Mutations in a minibinder against a Ferrimicrobium acetyltransferase

The target was an acetyltransferase (GNAT) family protein from Ferrimicrobium: MTIRTYAVDRTPPDFHDWIPEISPEERLVVAYYNDIPAGLIRFTARAPEAEVTFHFVQPELRDLGIGEQLLEEAIAVAKRARCSAFYGWVSPGDRVAKLTYEAQGFRSDKIRVRRDIEL

The starting design was an 87-residue minibinder: MRRLNRLVQAGNFMVSLNTGKIYRPEGGRFGDEDFLSVIAALRLLRELKLSPEQKRNAKESIDQYRDFFSPEQQAIIDEHLRKIENQ

Co-folded model of the target and the binder:
């Protein structure tokens, strides 16, 4: 019942299969739940803005606050990097993910609309 | 939780190698890359020797996302799923 999050400079061995090599511009926070790899968040933090690029929690471990704690740590990293805004992206209709972001102070400011055009 | 997922990112999706399930993340950029990400996930799974249950899980995972894809894209996805079924 213990969630541990770590902002790391390199992908830990426990997560080497999970993600490809992060880009030089990216930051990484990883999460463990009772010492089990539980999730991660990849983001950029280049002042004045930070942006989530990939935020994942193991489905079996969702709704335990892991996703929220990953965001909390990422926000702390972005603050230390002098970012004044942090952007996230949530799939349409994913209410659980939206609530996770809202719990960490995110709010929707724009909605991207899409129309496919047959060529 | 001895049998948690062995996970690999494929584009914007996460693939469980031990169950064959394909998951969307909690957050991240989405859009035109979703189709390419599904194809990447299916190609990854095609390289594995899957059990009947793993094949079923892969198909069920993709079925959750079909409405986001054009009929042409769905036809391509279905071809990959058939190759997984027939390996």
């Amino acid at each position: 019942m213990t969630i541990r999050t770590y902002a790391v400079d390199r992908t830990p061995p426990d997560f080497h299969d999970w993600i490809p090599e992060i880009s030089p511009e990216e930051r990484l926070v990883v999460a463990y739940y009772n010492d089990i790899p539980a999730g991660l968040i990849r983001f950029t933090a280049r002042a004045p803005e930070a942006e989530v690029t990939f935020h994942f929690v193991q489905p079996e471990l969702r709704d335990l606050g892991i996703g929220e704690q990953l965001l909390e740590e990422a926000i702390a990293v972005a603050k230390r990097a002098r970012c004044s805004a942090f952007y996230g992206w949530v799939s349409p209709g994913d209410r659980v993910a939206k609530l996770t972001y809202e719990a960490q102070g995110f709010r929707s400011d724009k909605i991207r609309v899409r129309r496919d055009i047959e060529l | 939780m001895r049998r948690l997922n062995r996970l690999v990112q494929a584009g914007n999706f996460m693939v469980s190698l031990n169950t064959g399930k394909i998951y969307r993340p909690e957050g991240g950029r989405f859009g035109d890359e979703d189709f390419l990400s599904v194809i990447a996930a299916l190609r990854l799974l095609r390289e594995l020797k899957l059990s009947p249950e793993q094949k079923r899980n892969a198909k069920e995972s993709i079925d959750q996302y079909r409405d986001f894809f054009s009929p042409e894209q769905q036809a391509i996805i279905d071809e990959h799923l058939r190759k997984i079924e027939n390996q």

All structures and binding effects described here were predicted by computer, not measured.

The first variant, L4→F with G27→W, ranked far lower than the starting design and had no reliable binding mode. Binder L4 had rested against target Q58 and L61, while loop residue G27 made a backbone hydrogen bond with target H55. So close an approach may have left no room for tryptophan.

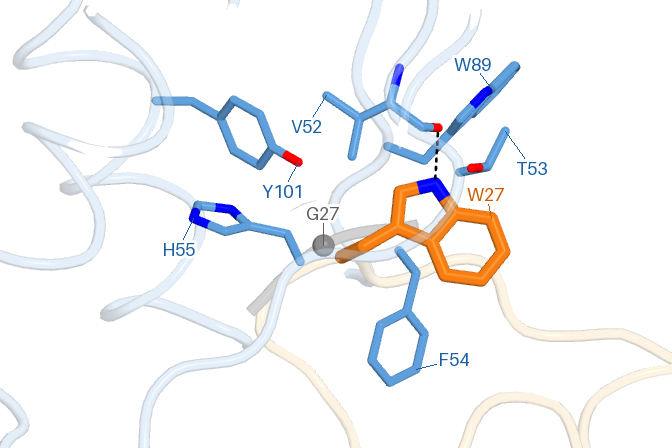
G27→W, with the old residue in gray, the new one in orange and target residues including H55, W89 and Y101 in blue. Throughout, dashed lines are the polar contacts of just the one model drawn; the text follows the consensus of the predictions, so the two can differ.

Combining L7→P, E26→K and R29→D was predicted to weaken binding greatly, and no convincing complex formed. Each mutation was suspect: proline lacked the amide hydrogen for strand pairing with target W18, and the charge reversals opposed the salt bridges from binder E26 to target R62 and binder R29 to target E51.

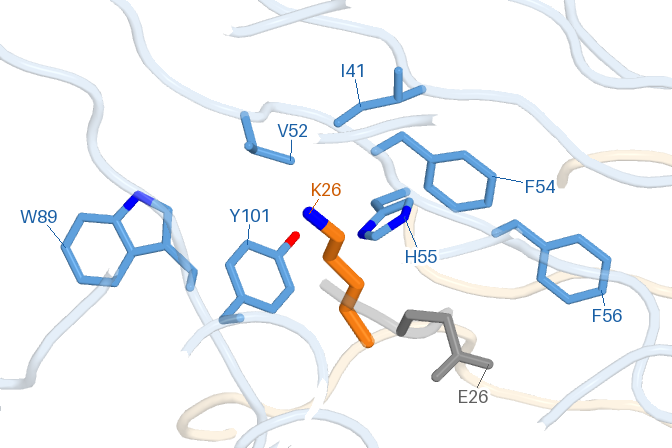
E26→K overlaid on the parent pose, near target F54, H55 and F56.

With L4→M, G27→F and R29→S, predicted affinity was much lower, and the binder found no settled position. An aromatic ring again replaced the glycine beside target H55, although losing the arginine that contacted target E51 and W89 could also have mattered.

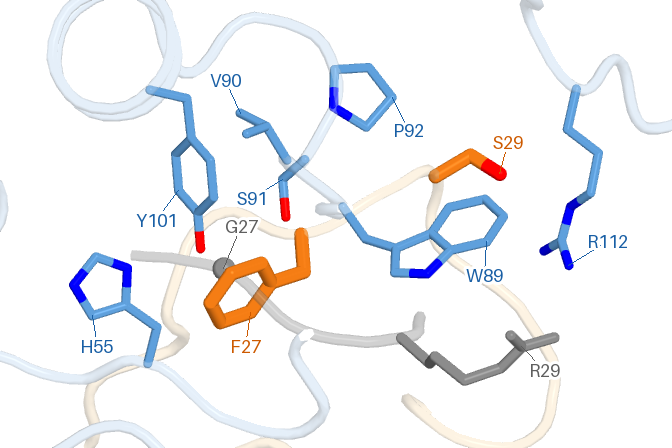
G27→F and R29→S overlaid on the parent pose, near target H55, W89 and R112.

The pair Q9→N and G28→V was expected to enhance affinity greatly, and this variant became the parent sequence. In the binder's first strand, residue 9 switched its backbone pairing from target W18 to D17, and the asparagine lay against W18 and hydrogen-bonded to its backbone. In the loop, V28 met target T53, and the backbone bond to target W89 passed from residue 28 to G27. Either adjustment may have seated the binder better.

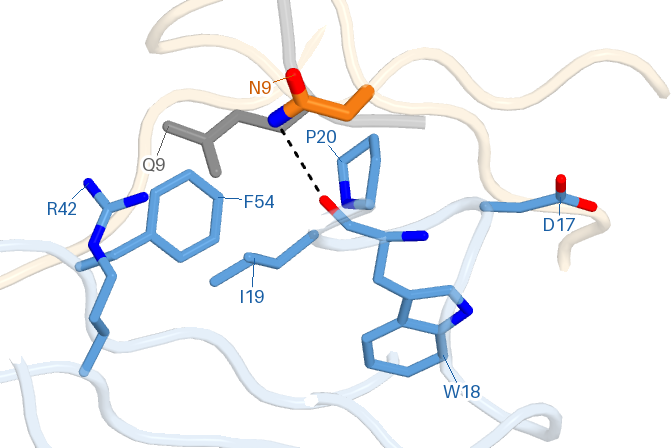
Q9→N among target D17, W18, I19 and R42.

Introducing N9→Y and M14→D lowered predicted affinity sharply and left no dependable complex. M14, in the binder's second strand, had lain against target W18, F54 and F56, an aromatic patch where burying a carboxylate would probably be costly.

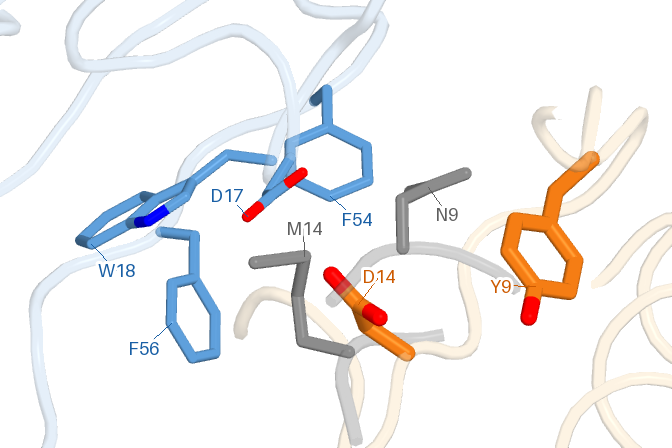
N9→Y and M14→D overlaid on the parent pose, with target D17, W18, F54 and F56.

A variant carrying N9→Y, E26→H and F30→P ranked higher and became the new parent sequence. Binder Y9 kept the backbone bond to target D17 and spread across D17, W18, I19 and P20. H26 retained its pairing with target H55 and added a hydrogen bond to target D94, an acid likely to suit histidine better than glutamate. P30 rested on target W89, whereas phenylalanine had only grazed target R112. The credit could not be divided, but the presence of Y9 here pointed to M14→D as the previous variant's main problem.

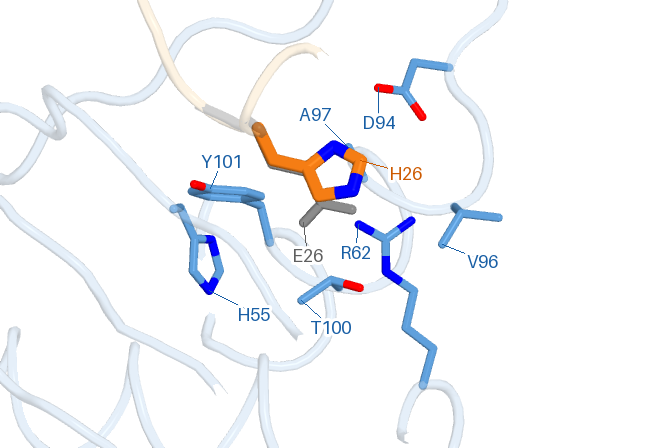
E26→H with target H55, R62, D94 and A97.

Predicted affinity fell far below that of the new parent with M14→Y and D67→E. Binder Y14 still contacted the aromatic patch and even bonded to the backbone of target W18, but binder L4 and L7 each lost some packing, perhaps displaced by the rigid ring. In the second helix, residue 67 also lost its backbone hydrogen bond to target R114.

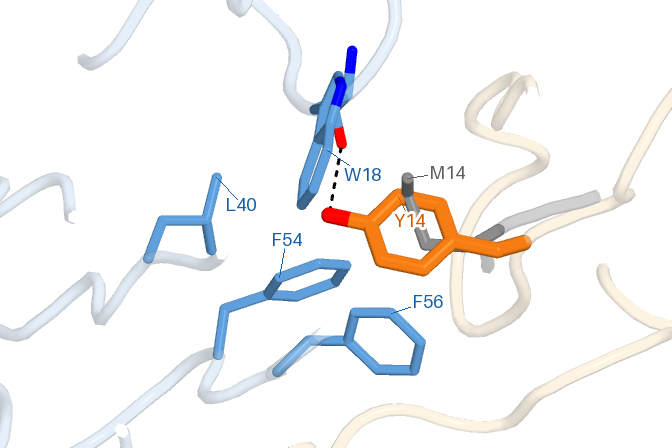
M14→Y against target W18, L40, F54 and F56.

The reversions Y9→Q, H26→E and V28→G were predicted to weaken binding substantially. The binder shifted, and although E26 recovered its salt bridge with target R62, the bonds to target D94 and from binder D67 to target R114 disappeared, along with the tyrosine's broad packing. Of the acquired mutations only P30 remained, so it was apparently insufficient alone.

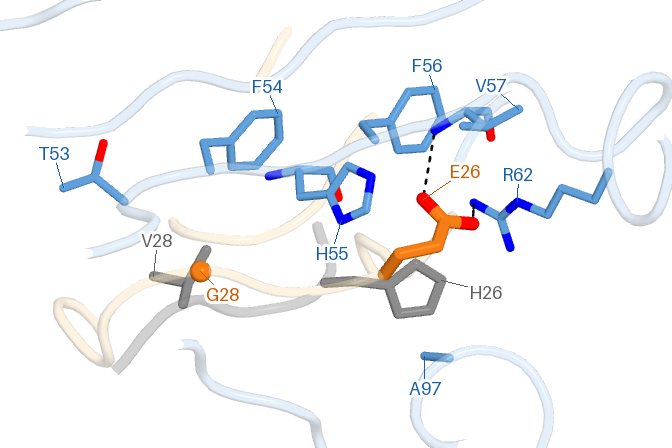
H26→E and V28→G near target T53, H55, V57 and R62.

M1→H together with L7→I ranked far lower. Neither residue at position 1 engaged the target consistently, which cast suspicion on the first strand. There I7 kept target W18 and F56 but lost Q58, and binder R2 and L4 lost packing too. Branching closer to the backbone may have disturbed this segment.

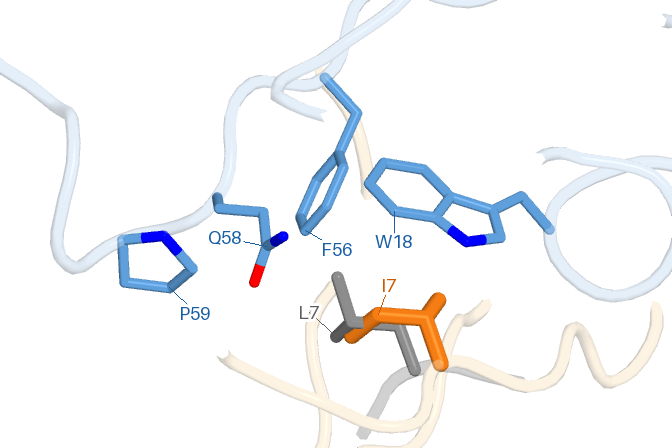
L7→I beside target W18, F56 and Q58.

The combination R3→H, N5→L and R29→M was expected to reduce affinity markedly. Residue 3 stayed peripheral, and residue 29 still lay on target W89. The clearer change was in the N-terminal loop, where leucine replaced the hydrogen bonds from N5 to target Q58 with packing alone, and binder L4 came away from target Q58 and L61.

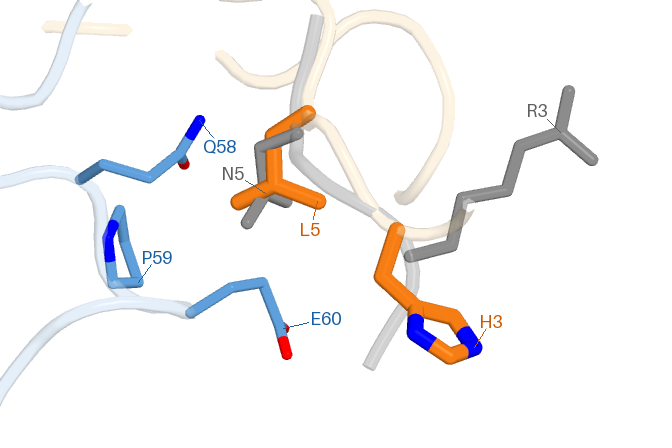
N5→L and R3→H near target Q58, P59 and E60.

For L4→G, G27→F and R29→T, predicted affinity was far lower, with no well-defined docking. Glycine removed the side chain that had contacted target I36, Q58 and L61, while phenylalanine added bulk where the binder backbone paired with target W89. Every aromatic tried at position 27 had fared this way, though always alongside a mutation of L4.

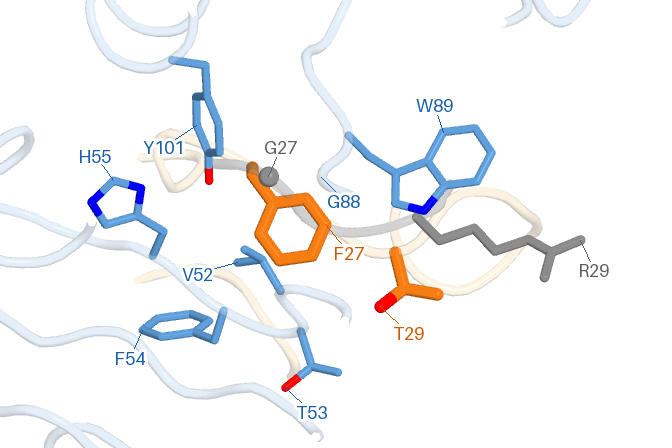
G27→F and R29→T among target T53, H55, W89 and Y101.

The variant with R3→Q, M14→K and D67→N ranked far below the parent sequence and could not be placed reliably. Like aspartate earlier, lysine at 14 would have faced target W18, F54 and F56, suggesting that this patch disfavored either charge. The other mutations could have contributed.

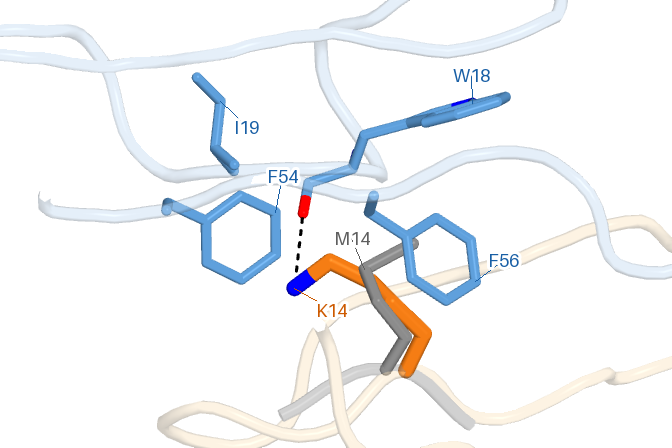
M14→K with target W18, I19, F54 and F56.

Together, N5→D, P25→T and F68→R were predicted to weaken binding considerably. Binder D5 brought a negative charge close to target E60. Loop residue T25 exchanged packing on target F56 for a bond to the H55 backbone, and helical R68 hydrogen-bonded to target S91 where phenylalanine had packed. The new polar contacts seemingly failed to offset the repulsion and lost packing.

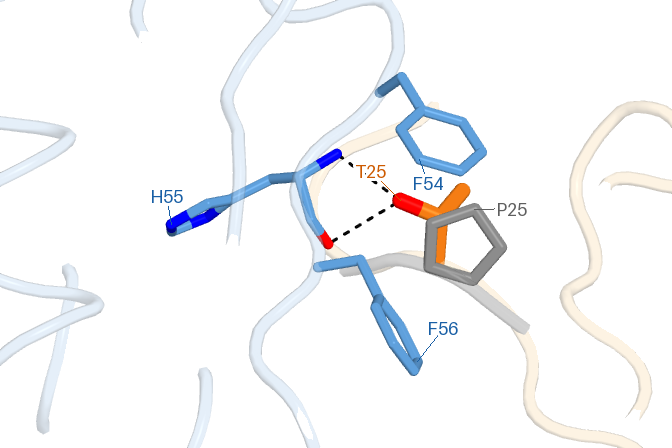
P25→T beside target F54, H55 and F56.

Pairing N5→D with R29→Q gave lower predicted affinity, though the drop was less severe. Binder Q29 stayed on target W89, but D5 lost the hydrogen bonds to target Q58. New contacts from binder V8 and N12 apparently did not compensate.

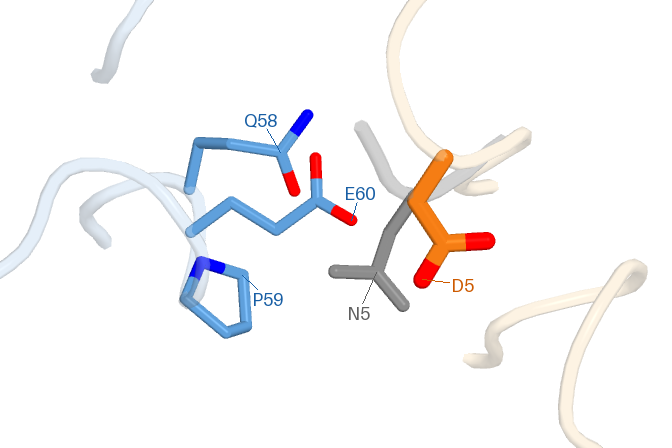
N5→D near target Q58, P59 and E60.

R2→S with N5→L was expected to reduce affinity greatly. Serine gave up the salt bridge to target E60, and leucine kept the backbone bond to target Q58 but could not supply the side-chain one. Both losses plausibly loosened the N-terminal loop.

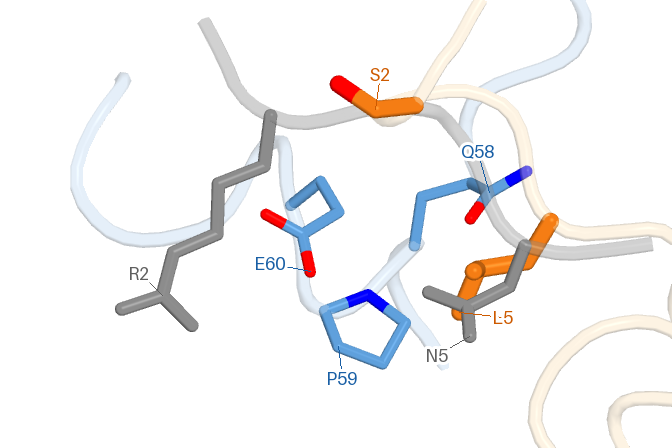
N5→L and R2→S alongside target Q58, P59 and E60.

A variant combining R2→K, R29→I and D67→I ranked lower. Binder K2 preserved the salt bridge with target E60, and I29 still rested on target W89. The likelier cost lay around the second helix, where binder residues 67 and 69 both lost backbone bonds to target R114.

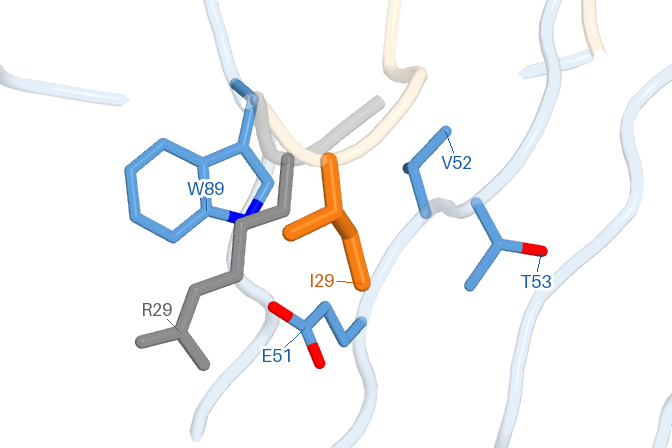
R29→I with target E51, T53 and W89.

L4→F and P30→V were predicted to weaken binding. Binder F4 kept the leucine's partners and also reached target E60, but binder R2 lost its packing there, and V30 no longer lay on target W89. The contacts did not reveal which change mattered more.

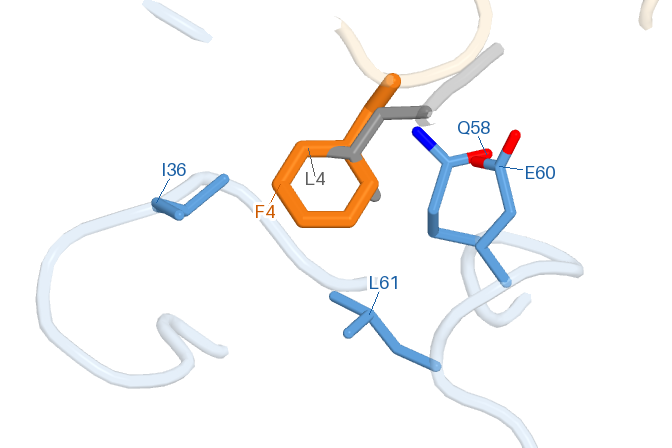
L4→F among target I36, Q58, E60 and L61.

The best design overall carried Q9→Y, E26→H, G28→V and F30→P, and ranked far higher than the start, with a confidently predicted interface: MRRLNRLVYAGNFMVSLNTGKIYRPHGVRPGDEDFLSVIAALRLLRELKLSPEQKRNAKESIDQYRDFFSPEQQAIIDEHLRKIENQ

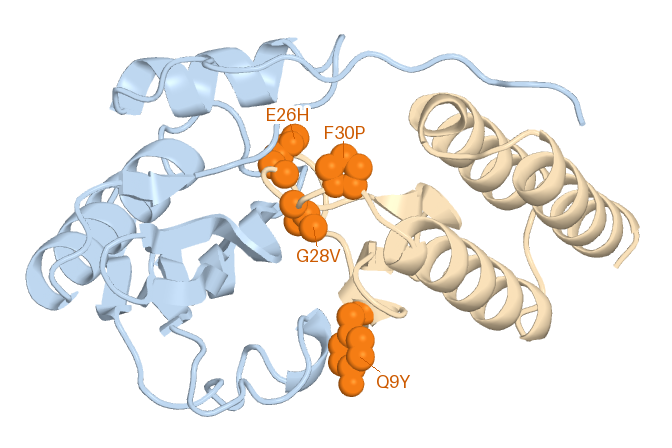
The whole final complex, with the target pale blue, the binder pale orange and the side chains that differ from the start as orange spheres.

The predictions favored a binder that covered target W18, F54 and F56 with largely nonpolar side chains, supplied by L7, M14, Y23 and P25, with Y9 extending over target D17 to P20. They also favored a closely fitting loop, with H26 bonding to target H55 and D94, and G27 and P30 meeting target W89. Binder V28 made little final contact, so its role remained unclear. At the edges, the preferred arrangement was a positive residue 2 beside target E60, leucine at 4, asparagine at 5 for target Q58, and aspartate at 67, whose backbone engaged target R114. Because mutations always came in groups, the things to avoid were inferred: charge or a large ring at 14, aromatics at 27, proline or isoleucine at 7, and leucine or aspartate at 5.